User: The target is a site-specific integrase from Paenibacillaceae, possibly one domain of it.

Target sequence: MFFHNIQLYSDHPTLELAAFGLMLCLGLRIHEVANIRYQDIHVENRTISVFGKNEKSAILPLPDPLQNYFQKLVVNKSQDVHLFGNNSQSTIRKLRAQYKLYSFVSGWKYPGGPHLLRHTFISRLSERTDCPSQLLMYLARHDRPENTARYVHRSPNQLTRAVNKINY

Starting minibinder sequence: MAKLLKPVLRELIESDELSERGKKKARAILKKFEDAGDDVSERVIESGMEFILAVLEELEKRQ

In silico complex, binder last:
């Protein structure tokens, strides 16, 4: 319902679907979404670079439902330009406002903010019986030893399958 | 943004979540969006959005 209303009412549905899709389908935090640059999207590799607290990017799979949105958005764009807006704080404020508005027109969502989309992703991912705890920690991007990232790098198809098997 | 704010205003008015004074203000803002059509000014959009977000925040506090 939430994403249906983006398609119905947005002046820029591809952009907004991509932003909120990353929060729900990949568990990104709102600050992580606001900081995404065109160069961070690797459409041909079907991955996205997300910068975490340990000063290293995590390379995560682009969820299949979002592929077409990013293919449309990333055509021939400059590398060091932010995808969702030029100013991170302004983008965060806009995404928060949009979340409240789309949530309201879709049915009441009180209390809360966009972090509930990430919480839904983590909750659904944790319900999987075939998702090892190290994979969950990597996809959730907690502060962690580098060993978790190295372990997951040896099974990139495992990451893609986990992300694409979540029911929404 | 005007495409999203109009249905939100209509829902707020219909939901009886607002006082009569709040409904009057919401209807006045909605009329501005309807009268301007596609040419609604950014200032009207921003003020309408600020009103809506303040109302939604206030409703959230009543939980």
């Amino acid at each position: 319902m939430f994403f249906h209303n983006i398609q119905l009412y947005s002046d820029h549905p591809t952009l907004e679907l991509a932003a909120f899709g990353l929060m729900l389908c990949l568990g990104l935090r709102i600050h992580e979404v606001a900081n995404i640059r065109y160069q961070d999207i690797h459409v041909e590799n079907r991955t996205i670079s997300v910068f975490g607290k340990n000063e290293k990017s995590a390379i995560l799979p682009l969820p299949d439902p979002l592929q077409n949105y990013f293919q449309k958005l990333v055509v021939n764009k400059s590398q060091d330009v932010h995808l969702f807006g030029n100013n991170s704080q302004s983008t965060i404020r806009k995404l928060r406002a949009q979340y409240k508005l789309y949530s309201f027109v879709s049915g009441w969502k009180y209390p809360g903010g966009p972090h509930l989309l990430r919480h839904t992703f983590i909750s659904r991912l944790s319900e999987r019986t075939d998702c090892p705890s190290q994979l969950l920690m990597y996809l959730a991007r907690h502060d962690r030893p580098e060993n978790t990232a190295r372990y997951v790098h040896r099974s990139p198809n495992q990451l893609t399958r986990a992300v694409n098997k979540i029911n929404y | 943004m005007a495409k999203l704010l109009k249905p939100v205003l209509r829902e707020l008015i219909e939901s009886d979540e607002l006082s009569e004074r709040g409904k009057k203000k919401a209807r006045a803002i909605l009329k501005k969006f309807e009268d301007a059509g596609d040419d609604v000014s950014e200032r009207v959009i921003e003020s309408g959005m600020e009103f809506i977000l303040a109302v939604l925040e206030e409703l959230e506090k009543r939980q």

Advisor: All structures and effects described here are computed, with each outcome resting on a model's assessment of the interface rather than on measurement.

User: What does Val8Asn do to the binder?

Advisor: It brings a large predicted loss. Val8, in the binder's first helix, rests against the target's Leu101 and Phe104, whereas the mutant cannot be placed reliably. A polar amide is probably a poor partner for these hydrophobic side chains.

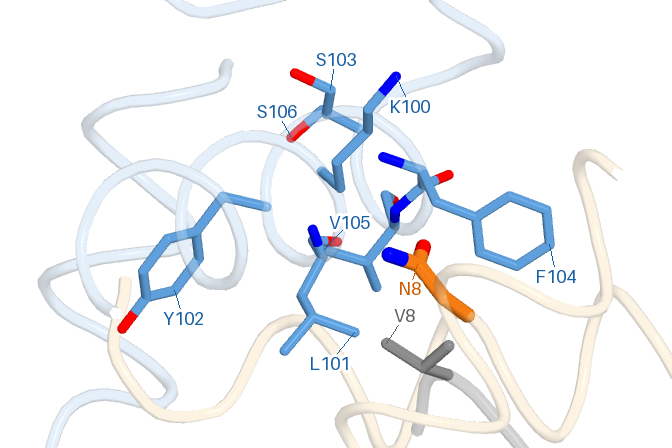
Val8Asn overlaid on the earlier pose near target Leu101 and Phe104, with the old side chain gray, the new one orange and target residues blue. In every panel, a dashed line is a polar contact in that particular model; the description keeps to bonds found in a majority of the models.

User: What about Lys3Tyr?

Advisor: Predicted affinity is much lower. Lys3 lies along the target's Tyr9 and forms a salt bridge with its Asp11. With tyrosine, no dependable pose emerges, suggesting that a flexible, positive side chain suits this spot better than a neutral ring.

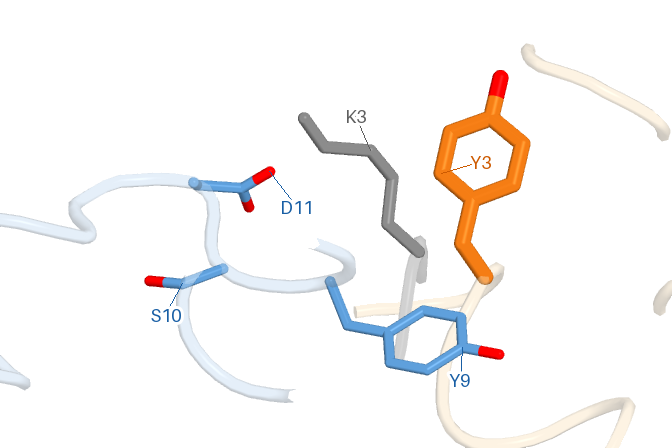
Lys3Tyr beside target Tyr9, Ser10 and Asp11.

User: How does Val8Phe fare?

Advisor: The calculation strongly disfavors it, leaving the binding mode uncertain. Phenylalanine is hydrophobic like valine, but may be too bulky for the space beside the target's Leu101 and Phe104.

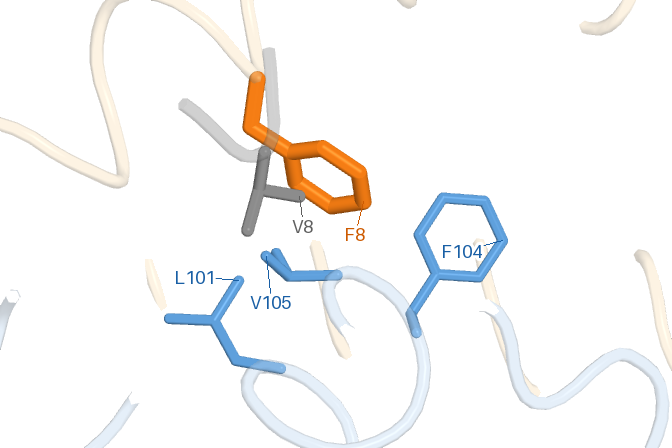
Val8Phe near target Leu101, Phe104 and Val105.

User: And Glu17Ala?

Advisor: It is predicted to be neutral. Neither side chain at this binder loop position touches the target consistently, and a new contact between binder Leu53 and target Lys100 makes no evident difference. The starting sequence remains the best design so far.

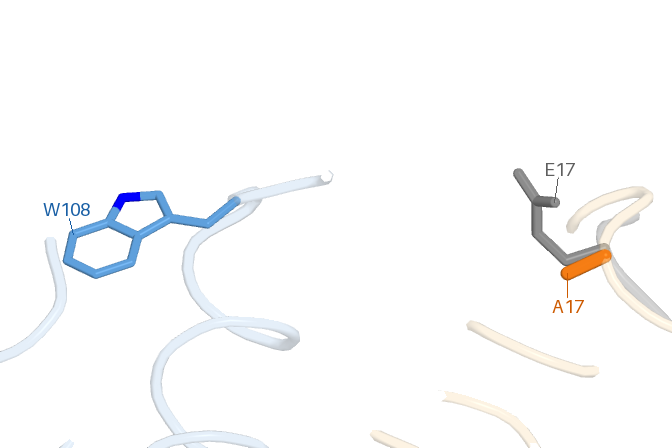
Glu17Ala with target Trp108.

User: What happens with Leu12Met?

Advisor: Predicted binding is much weaker. Leu12, in the first helix, meets the target's Phe104, but the mutant has no well-defined placement. Methionine is also nonpolar, so leucine's branched shape may be what matters.

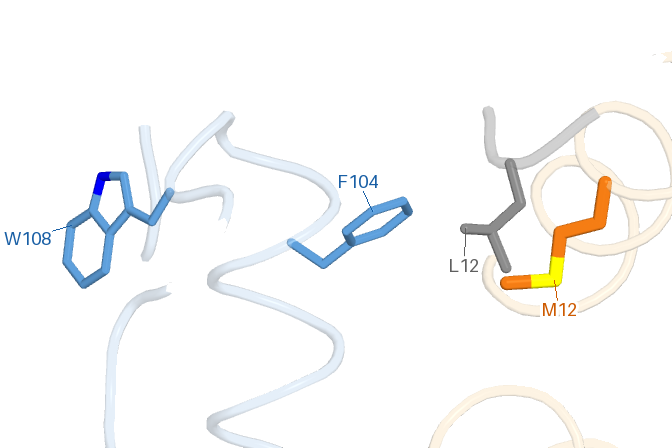
Leu12Met near target Phe104 and Trp108.

User: What does Leu56Gln do?

Advisor: It is predicted to be highly deleterious. From the third helix, Leu56 contacts the target's Lys100 and Phe104. With glutamine the model finds no convincing complex, plausibly because the aromatic ring loses a hydrophobic partner.

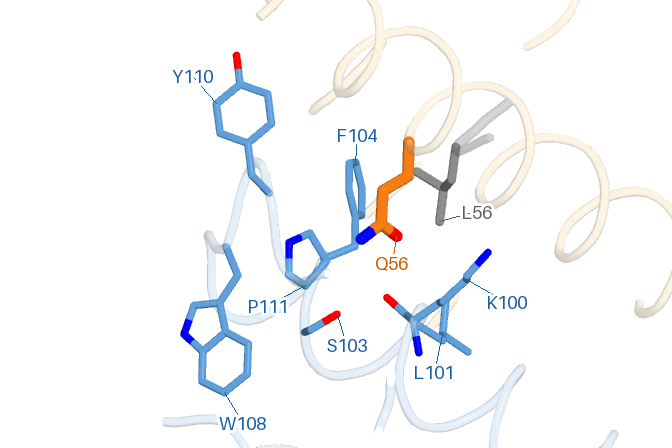
Leu56Gln near target Lys100 and Phe104.

User: How about Leu4Met + Glu60Ile?

Advisor: The pair gives a large predicted loss. Leu4 nestles among the target's Tyr9, Leu101 and Tyr102. Glu60, in the third helix, pairs with target Lys100, touches Tyr110 and hydrogen-bonds to the Gly112 backbone. The mutant lacks a trustworthy pose, and either substitution could be responsible.

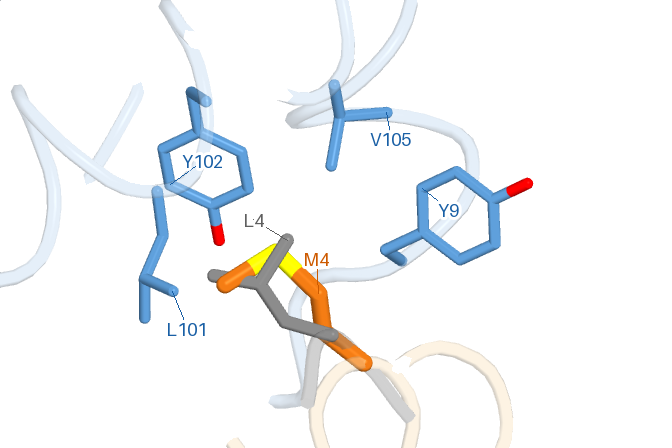
Leu4Met among target Tyr9, Leu101, Tyr102 and Val105.

User: And Pro7Leu + Glu20Pro?

Advisor: Predicted affinity is higher, making this the best design so far. Leu7 touches the target's Tyr9 and Val105, as proline did, while position 20, in the second helix, makes no steady contact before or after. Binder Leu4 gains target Val105, and binder Leu53 loses target Leu101. Removing a proline may regularize the first helix, but the two effects cannot be separated.

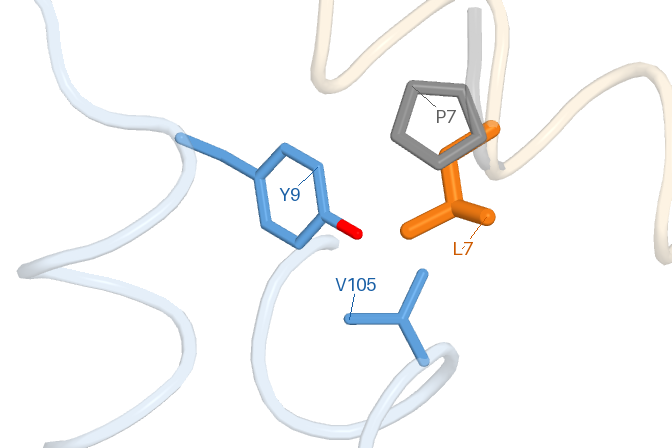
Pro7Leu beside target Tyr9 and Val105.

User: From there, what does Leu7Ala do?

Advisor: It yields a predicted gain and is carried forward. Alanine keeps the contact with the target's Tyr9 but gives up Val105, and binder Glu17 forms a salt bridge with target Lys109. A small, helix-friendly residue may let the surfaces settle together more comfortably.

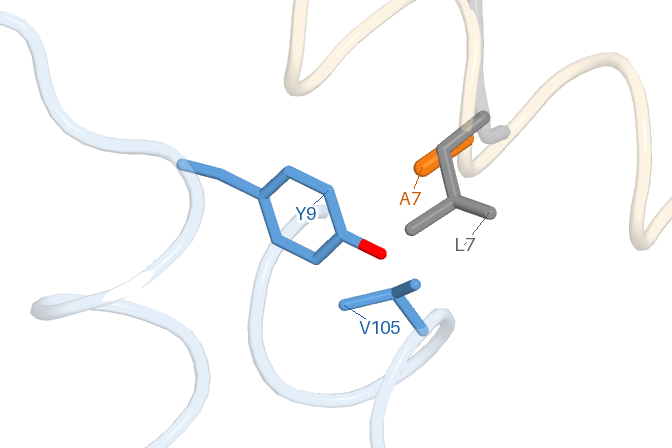
Leu7Ala beside target Tyr9 and Val105.

User: What about Val8Asn + Glu46Ser?

Advisor: Predicted binding is far weaker, with no reliable pose. Glu46, in the third helix, has no steady target contact, while Val8 meets the target's Leu101 and Phe104. Val8Asn is the likely cause, given its earlier effect alone.

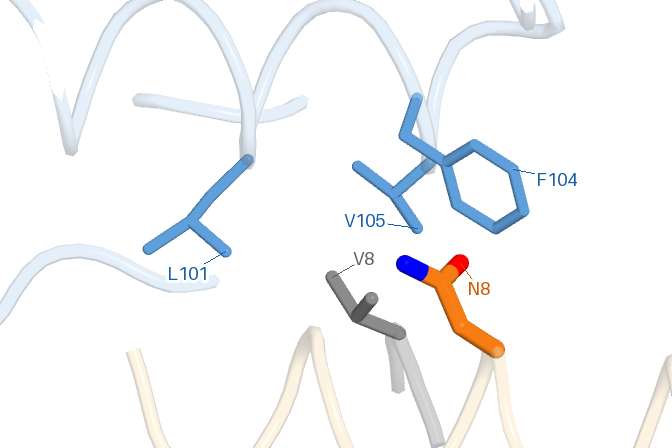
Val8Asn overlaid on the earlier pose near target Leu101, Phe104 and Val105.

User: How does Glu60Ile fare alone?

Advisor: The calculation disfavors it. Isoleucine trades glutamate's contacts with the target's Lys100, Tyr110 and Gly112 for one with Pro111, and the salt bridge from binder Glu17 to target Lys109 disappears. A short, branched, nonpolar side chain may be ill suited to this partly polar edge.

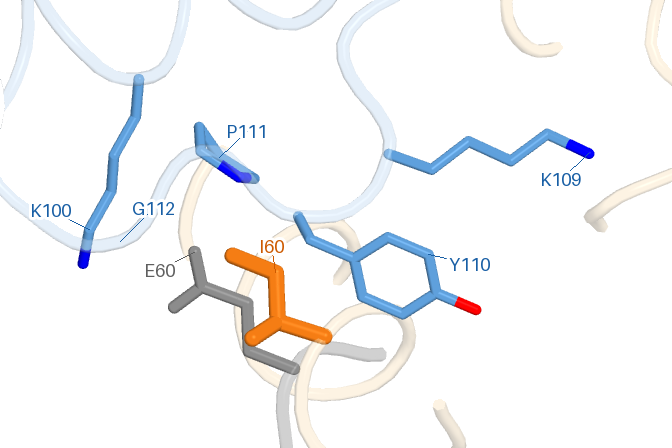
Glu60Ile near target Lys100, Tyr110, Pro111 and Gly112.

User: And Lys3Arg + Val8Asn + Glu11Asp?

Advisor: Together they are predicted to be very deleterious, and the complex is unresolved. Beforehand, Lys3 touches the target's Tyr9, Val8 its Leu101 and Phe104, and Glu11 its Phe104. Val8Asn could account for the result, so little can be inferred about the other substitutions.

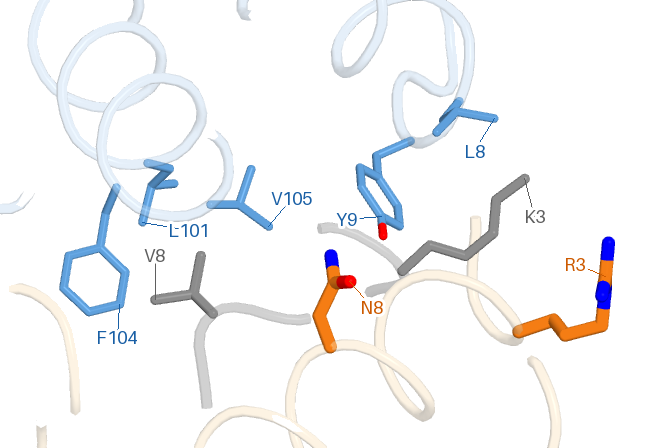
Val8Asn and Lys3Arg overlaid on the earlier pose near target Tyr9, Leu101 and Phe104.

User: What about Lys3Arg + Ser15His + Lys61Ala?

Advisor: This mutant is favored and becomes the best design so far. Arg3 retains the contact with the target's Tyr9 and adds a hydrogen bond to its Leu8 backbone. In the binder's loop, His15 reaches target Phe104, whereas serine had no steady partner. Position 61 stays out of contact, and binder Glu17 loses its salt bridge. The new contacts plausibly help, though no substitution can be credited individually.

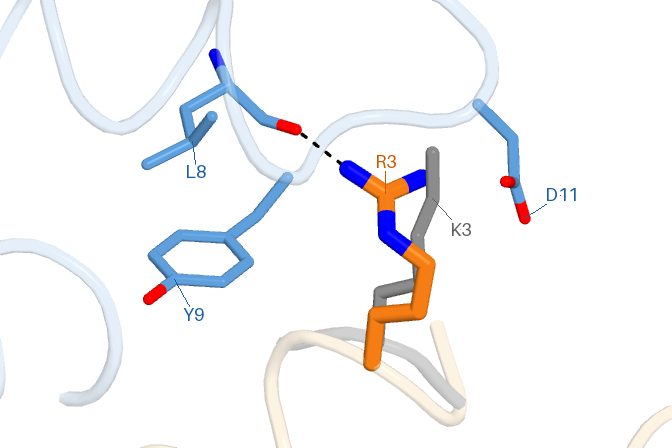
Lys3Arg beside target Leu8, Tyr9 and Asp11.

User: What does Leu59Trp do?

Advisor: Predicted affinity is essentially unchanged, so Leu59 stays. Tryptophan keeps this third-helix position's contact with the target's Tyr110 and adds Phe104. Binder Arg3 also pairs with target Asp11, and binder His15 and Glu17 touch target Lys109. The contacts do not explain why no gain follows.

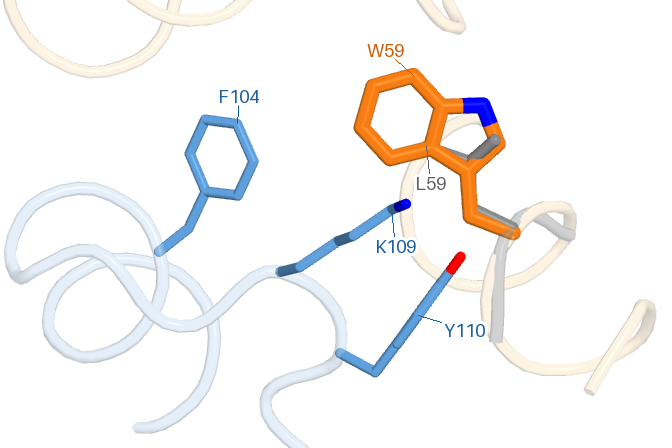
Leu59Trp near target Phe104, Lys109 and Tyr110.

User: How about Val8Ile + Leu56Gln + Glu60Gln?

Advisor: There is a large predicted loss, with no credible placement. Beforehand, Val8 and Leu56 both meet the target's Phe104, and Glu60 engages its Lys100 and the loop from Tyr110 to Gly112. Leu56Gln was strongly disfavored alone and may suffice here, leaving the other substitutions unjudged.

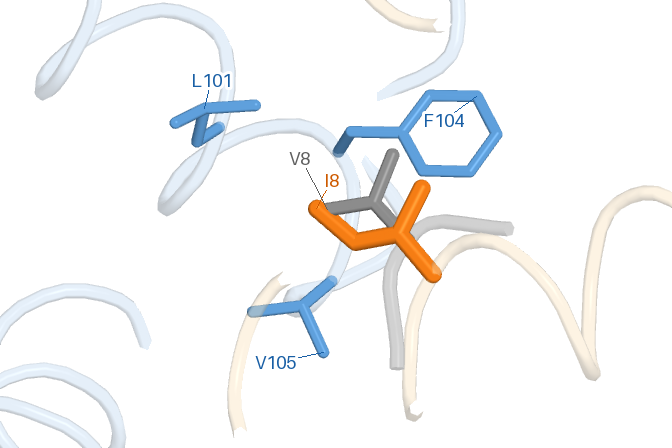
Val8Ile near target Leu101, Phe104 and Val105.

User: And Glu60Arg?

Advisor: It is predicted to be beneficial and is carried forward. Arginine lies against the target's Pro111 and Gly112, giving up the Lys100 salt bridge, the Tyr110 contact and the backbone hydrogen bond. Elsewhere, binder Arg3 pairs with target Asp11, and binder His15 hydrogen-bonds to the backbone of target Lys109. The Lys100 salt bridge thus appears dispensable. Both glutamate and arginine outperform isoleucine, perhaps because they offer a flexible chain with a polar tip.

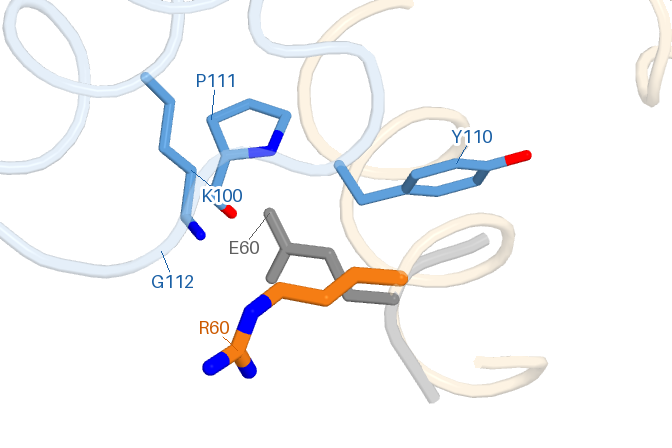
Glu60Arg near target Lys100, Tyr110, Pro111 and Gly112.

User: What happens with Met1Gln + Leu4His?

Advisor: Predicted binding is much weaker, and the pose becomes uncertain. Met1 hydrogen-bonds to the target's Asp11 through its backbone, which glutamine could also do. Leu4 sits among the target's Tyr9, Leu101, Tyr102 and Val105, so polar histidine there is the likelier problem, though it is not tested alone.

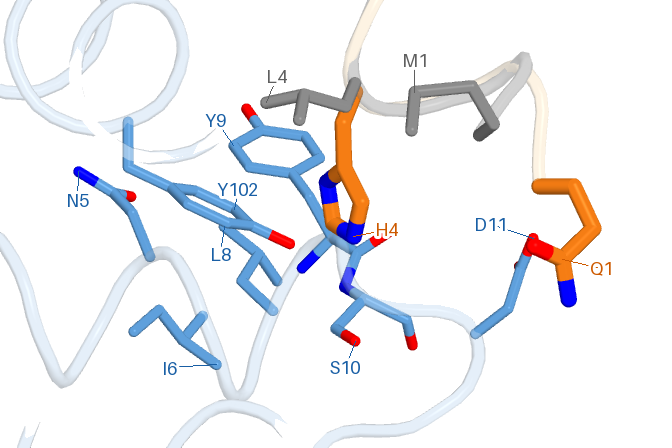
Leu4His and Met1Gln overlaid on the earlier pose near target Tyr9, Asp11 and Tyr102.

User: What about Leu4Phe?

Advisor: It is strongly disfavored. Phenylalanine touches the same target residues as leucine, but binder Arg3 loses its bonds to target Asp11 and the Ser10 backbone, and binder Leu5 loses target Leu101. The larger ring may nudge the start of the helix out of position.

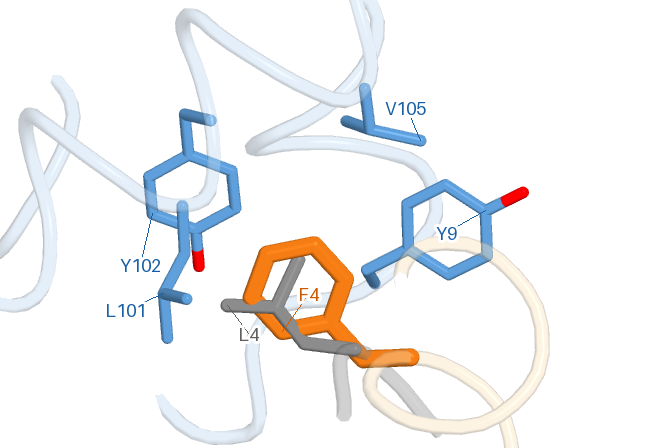
Leu4Phe among target Tyr9, Leu101, Tyr102 and Val105.

User: And His15Phe + Leu56Glu + Gln63Ile?

Advisor: Predicted affinity is far lower. Phe15 still touches the target's Lys109 but loses histidine's backbone hydrogen bond and its contacts with Phe104 and Tyr110. Glu56 stays against target Phe104, adding Pro111 and a salt bridge with Lys100, while Ile63 touches Tyr110 as glutamine did. Binder Arg3 loses target Ser10 and Asp11, and binder Glu11 loses Phe104. A charge beside that ring may be costly, consistent with Leu56Gln, but the causes cannot be separated.

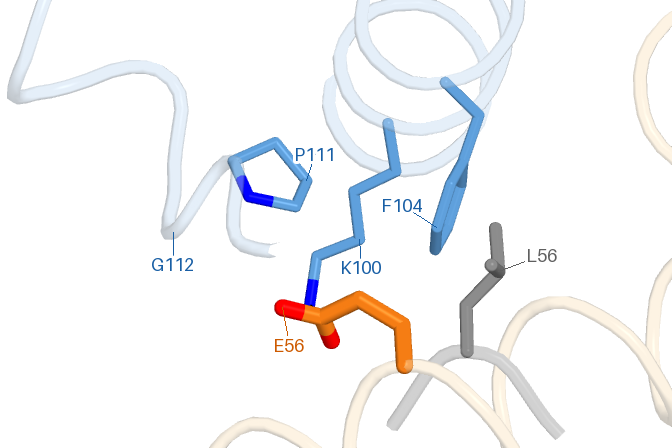
Leu56Glu near target Lys100, Phe104, Pro111 and Gly112.

User: Which design is best overall?

Advisor: It is the one carrying Lys3Arg + Pro7Ala + Ser15His + Glu20Pro + Glu60Arg + Lys61Ala. Its modelled interface is confident, and its predicted binding is far stronger than the starting design's.

Final sequence: MARLLKAVLRELIEHDELSPRGKKKARAILKKFEDAGDDVSERVIESGMEFILAVLEELRARQ

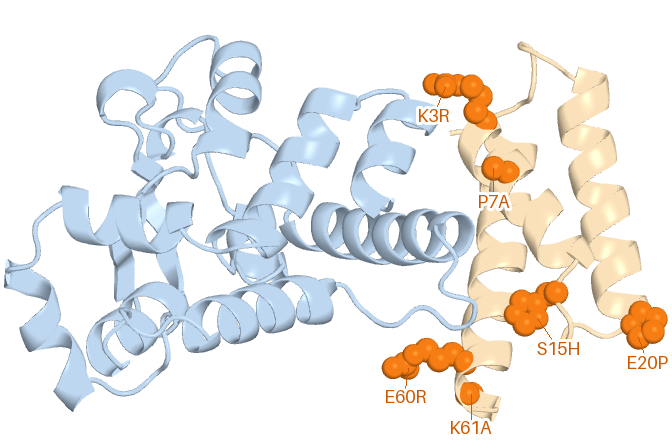
The whole final complex, with the target pale blue, the binder pale orange and side chains that differ from the start as orange spheres.

User: What does this target want from a binder?

Advisor: The predictions favor closely fitted aliphatic side chains over the target's Tyr9, Leu101, Tyr102, Phe104 and Val105. The binder's Leu4, Val8, Leu12 and Leu56 carry this patch, with Leu5 and Leu53 alongside. At position 7, small alanine is preferred to leucine.

Around that core, the calculation favors side chains with polar ends. Binder Arg3 reaches the target's Asp11 and nearby backbone, and binder His15 meets its Phe104, Lys109 and Tyr110, although these two substitutions are only favored as part of a group. Binder Arg60, favored on its own, lies along the target's Pro111 and Gly112.

The predictions argue against polar residues at binder positions 8 and 56, and probably 4, as well as aromatic rings at 3, 4 and 8, methionine at 12 and isoleucine at 60. Extra bulk at 59 brings no predicted gain, so fit appears to matter more than simply adding contacts.